Side-chain recognition between a minibinder and EthD

The target was the ethyl tert-butyl ether degradation protein EthD from Pseudomonadota.

Target sequence: MSISLQVLYPISDDSKFDFTYYTESHFPIVGKHWGSFIESITASKGIAGGPDTPPAYHAIASLTFKDMDTLEAAIAVAEPVLADIANFTNVAPEMLIGEVLA

Starting binder sequence: SDEPSPNETPEQRLRRLHRILMKKYLVPAFKRMKRRIKKVRKEMKAKGDKALFEKKKKKLINRYRNVGRKNGLSDLFDYLMAKIKDDDGYD

All structures and effects described here were computed rather than measured, and real binding may differ.

According to the model, L14V in the starting binder, the first template, probably lowered affinity for the target sharply. Binder L14, on helix 1, had rested against target I3 and M68, whereas valine met target I97 and the binder docked differently. The longer reach of leucine seemed to matter at this hydrophobic patch, and L14 was retained.

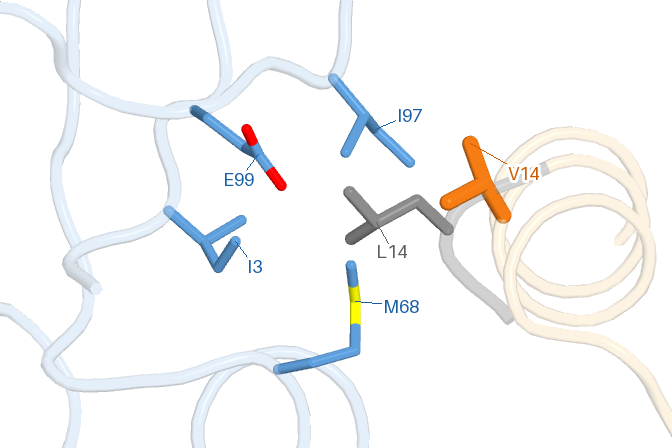
L14V beside target I3, M68, I97 and E99, with the old side chain in gray, the new one in orange and target residues in blue. The close-ups each come from a single predicted structure, whose polar contacts are dashed; the description keeps to bonds found in a majority of the models.

With K70N on helix 2, the binder was predicted to bind less readily. Lysine had lain against target E94 and formed a salt bridge with it, which the shorter, neutral asparagine could not replace. The binder shifted, and its Y25 lost contact with target I85, A92 and P93, suggesting that the charge pair helped position this template. The mutation was dropped.

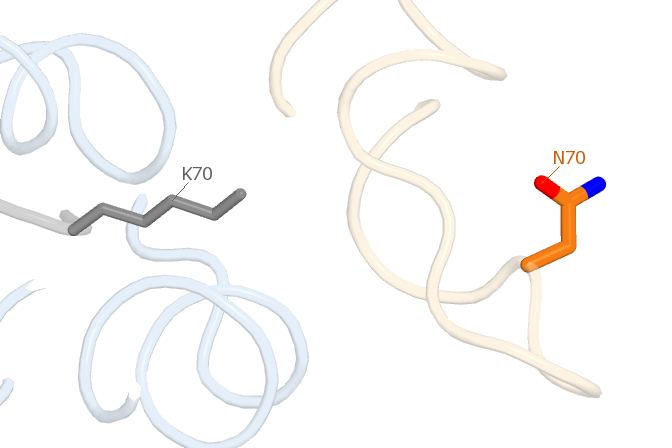
K70N, with the old binder superimposed on the new pose.

Had R16S and Y25I been adopted together, the expected hold on the target would have been about equally tight. Both sat on helix 1. Serine gave up a salt bridge to target E72. Isoleucine still touched target L82, P93 and M95, but lacked the tyrosine's contacts with I85 and A92 and its hydrogen bond to the V91 backbone. New contacts from binder P10 and L14 may have compensated. The template stayed unchanged.

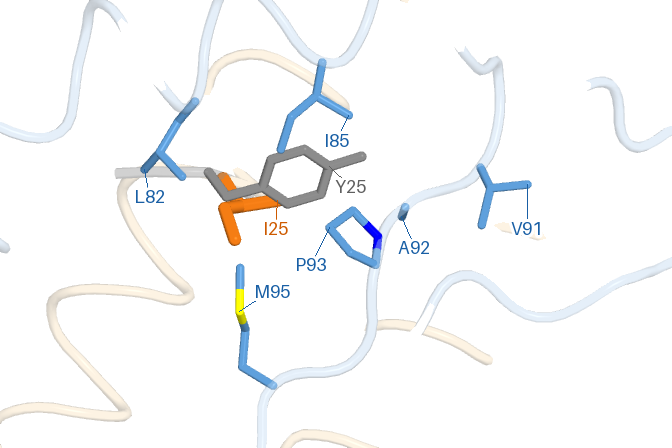
Y25I among target L82, I85, V91, A92, P93 and M95.

In the model, pairing R36T with V67A probably reduced affinity by a large margin. Binder R36, on helix 1, had only grazed target N90, while V67, on helix 2, had leaned on target A92. Neither replacement kept a lasting contact, and the binder took up another orientation. This variant alone could not apportion the loss, and it was discarded.

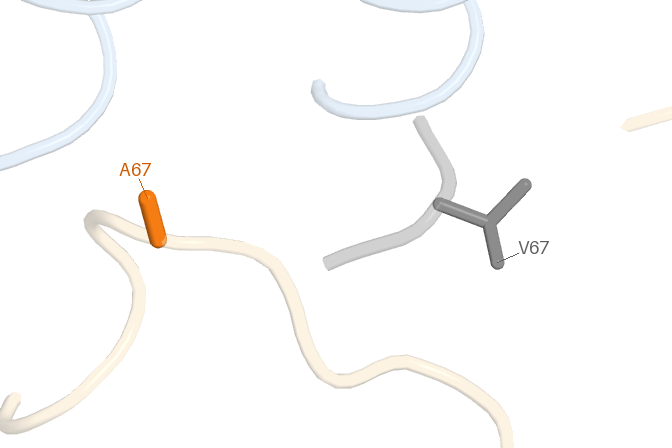
V67A in the double variant, with the old binder overlaid on the new pose.

Carrying V67A alone, the binder was computed to engage the target less readily than the template did. The contact with target A92 again vanished and the pose changed, so the extra methyl groups of valine probably helped seat helix 2. The milder loss implied that R36T had added to the harm in the pair. V67 was kept.

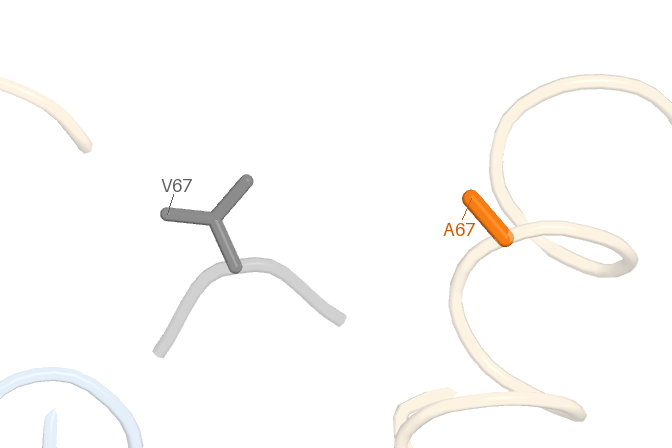
V67A alone, with the old binder overlaid on the new pose.

Once P28Q was introduced on helix 1, the target was expected to be held more tightly. Proline had made no consistent contact, but glutamine reached target E79, L82 and A83. Binder P10, L14 and K24 also gained contacts, although R16 lost its salt bridge to target E72 and binder L17 left target I75. Proline lacks the backbone NH used in helical hydrogen bonding, so the mutation may have both steadied the helix and extended the interface. This variant became the template.

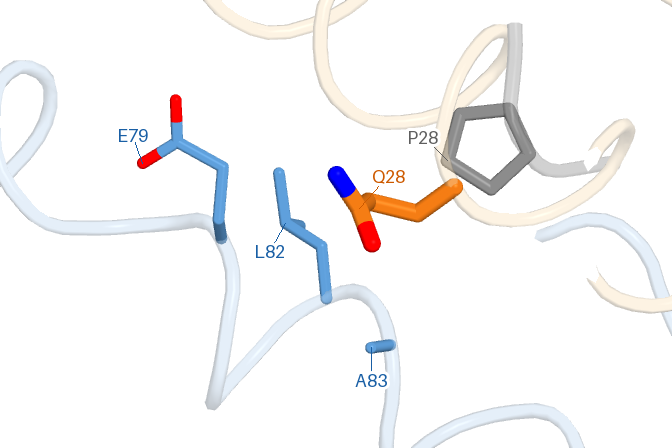
P28Q next to target E79, L82 and A83.

By the model's estimate, H18F on helix 1 probably did not alter affinity. Histidine had hydrogen bonded to the backbone of target M95 and touched I97; phenylalanine lay against both residues without that bond. Added nonpolar contact, along with a new hydrogen bond from binder R63 to the target N90 backbone, may have balanced the loss. H18 stayed.

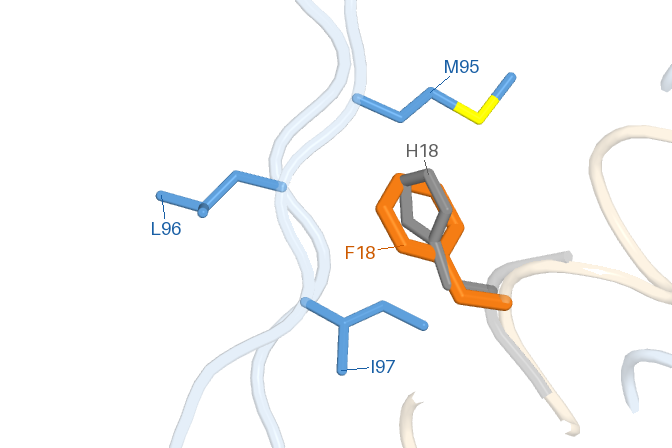
H18F alongside target M95, L96 and I97.

Given K24L on helix 1, the binder was predicted to bind much as before. Lysine had formed a salt bridge with target E79 and hydrogen bonds to the backbone of I75 and A76. Leucine simply touched I75, which binder I20 no longer did, while binder Q28 gained a hydrogen bond to target E79. The exchange appeared roughly even and was not carried forward.

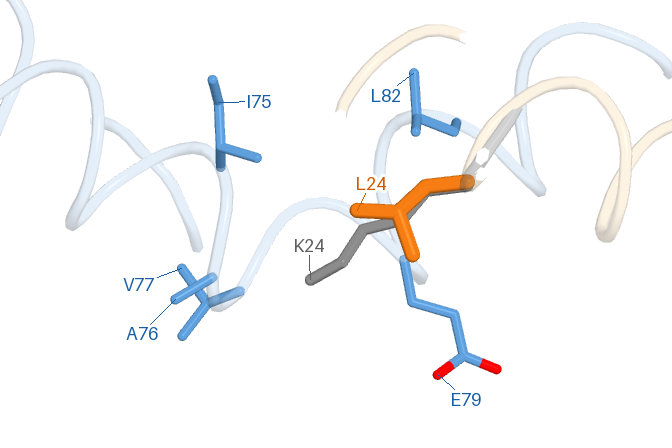
K24L near target I75, A76, V77, E79 and L82.

With R32L and I84S both in place, a tighter hold on the target was expected. On helix 1, leucine preserved the arginine's contact with target A86 but not its hydrogen bond to N87. Binder position 84, on helix 3, had no regular partner on the target in either form. Elsewhere, binder R63 bonded to the target N90 backbone and binder Q28 left target L82. These changes did not clearly explain the gain, and neither mutation could be credited alone. Both entered the template.

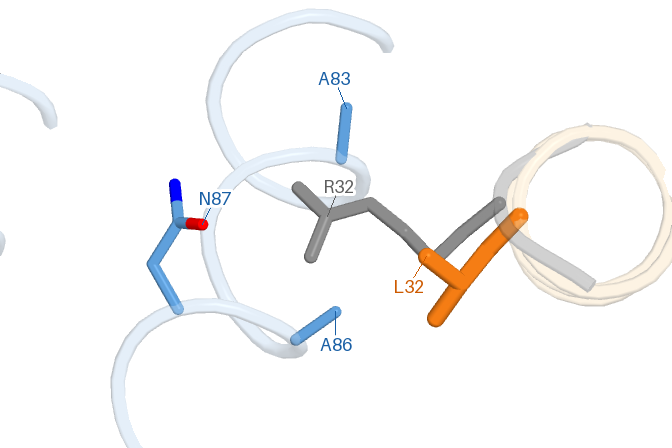
R32L beside target A83, A86 and N87.

Per the model, L21F with Y25R probably lowered affinity. In the middle of helix 1, phenylalanine kept the leucine's contacts with target L5, I75, L82 and M95 and added W34 and A78. Arginine lost the tyrosine's contact with target I85 but bonded to the P93 backbone. Binder L14, I20 and R63 each lost a contact. The larger ring may have crowded the interface, or the charge may have suited its nonpolar surroundings poorly. Both mutations were set aside.

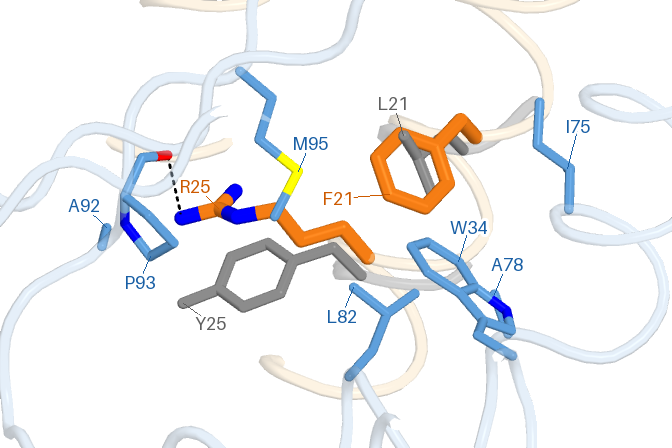
L21F and Y25R among target W34, I75, A78, L82, A92, P93 and M95.

Bearing K58A on helix 2, the binder was computed to bind about as readily as the template. Neither side chain consistently reached the target, and the loss of the bond between binder R63 and target N90 had no evident cost. K58 remained.

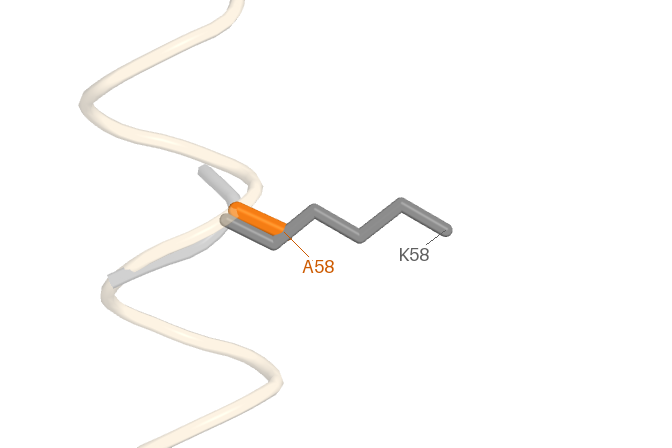
K58A on the binder, with no target residue near enough to show.

After Y64V on helix 2, the target was predicted to be held more firmly. Tyrosine had touched target A92 in the starting design but no longer did so reliably, and valine made no stable contact either. Binder Y25, L32 and R63 lost their respective contacts with target M95, A86 and N90, so the contacts did not explain the gain. An effect on the binder's own packing was possible. The mutation joined the template.

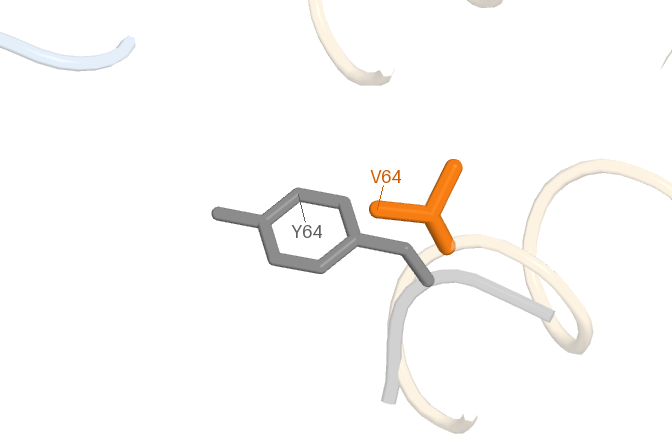
Y64V on the binder, with no target residue close enough to draw.

The model indicated that L80M probably left affinity unchanged. This exchange of similar hydrophobic side chains on helix 3 neither made nor broke a target contact, and it was not kept.

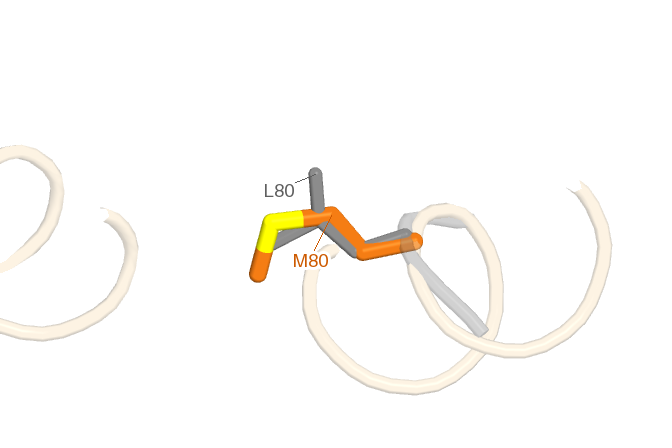
L80M on the binder, with no target residue in range.

With R63Y on helix 2, predicted binding stayed much as before. Arginine had no persistent contact in this template, whereas tyrosine hydrogen bonded to the backbone of target N90 and A92. Such bonds may have done little more than replace bonds to water. The template kept R63.

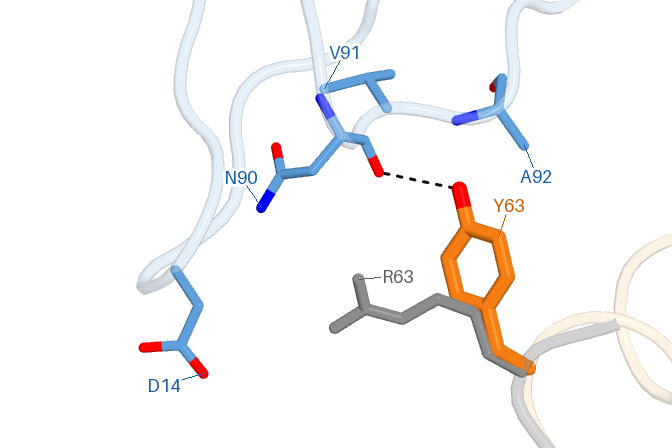
R63Y near target D14, N90, V91 and A92.

Had R63L been adopted instead, the modelled grip on the target would have been about equally tight. Leucine, like the arginine, found no steady partner. With charged, aromatic and aliphatic side chains faring alike, this position seemed to contribute little, and it was left as it was.

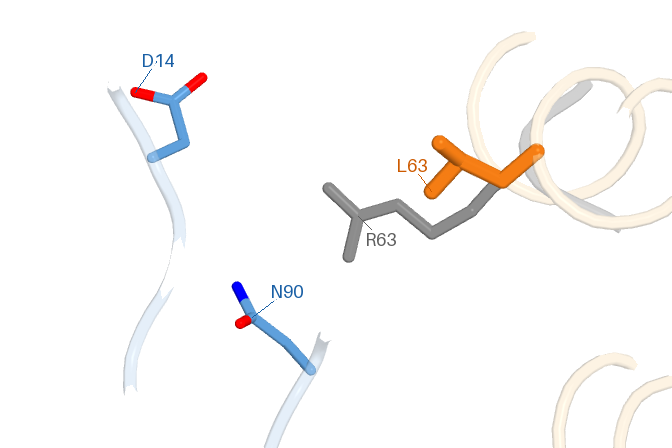
R63L near target D14 and N90.

As modelled, R13M on helix 1 probably made little difference to affinity. Arginine had lain against target M68 and formed salt bridges with D69 and E72. Methionine touched M68 and E72, while binder R16 took up a salt bridge to target E72, perhaps covering for the missing charge. The mutation was not retained.

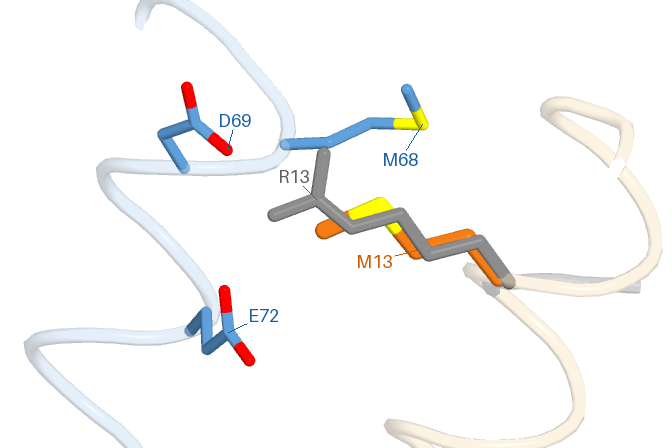
R13M beside target M68, D69 and E72.

The best design overall carried P28Q, R32L, Y64V and I84S. It was predicted to bind far better than the starting binder, and its interface was modelled with confidence.

Final binder sequence: SDEPSPNETPEQRLRRLHRILMKKYLVQAFKLMKRRIKKVRKEMKAKGDKALFEKKKKKLINRVRNVGRKNGLSDLFDYLMAKSKDDDGYD

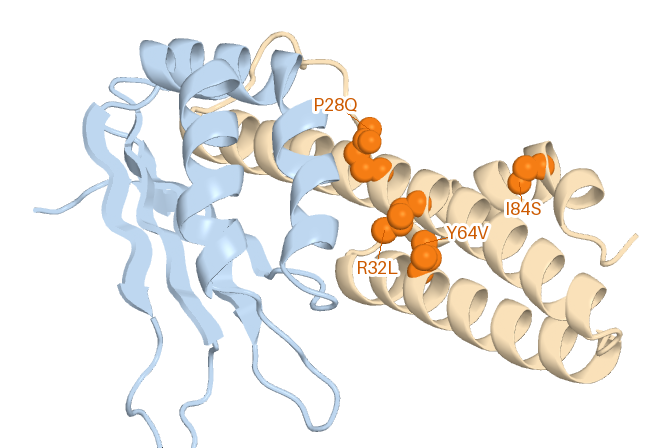
The whole final complex, with the target in pale blue, the binder in pale orange and the side chains that differ from the start as orange spheres.

The predictions favored a binder that laid one largely hydrophobic helix face across the target's helices and strands. Binder L14 met target I3, M68 and I97; binder L21 met target L5, I75, L82 and M95; and binder Y25 covered target L82, I85, A92 and P93. Binder P10, L17, I20 and M22 extended this surface, and glutamine was preferred to proline at position 28, opposite target E79 and A83. Binder R13, H18 and K24 supplied polar contacts, but each could be exchanged singly for a nonpolar residue of comparable size at little predicted cost.

On helix 2, the predictions favored valine at binder position 67 and lysine at 70, which appeared to steady the starting pose although neither was a final contact. They also favored valine at 64 and, elsewhere, L32 paired with S84, for reasons the contacts left open. They disfavored shortening binder L14 or V67, replacing K70 with asparagine, and combining a bulkier residue at 21 with a charged one at 25, while extra hydrogen bonds from position 63 brought no predicted benefit.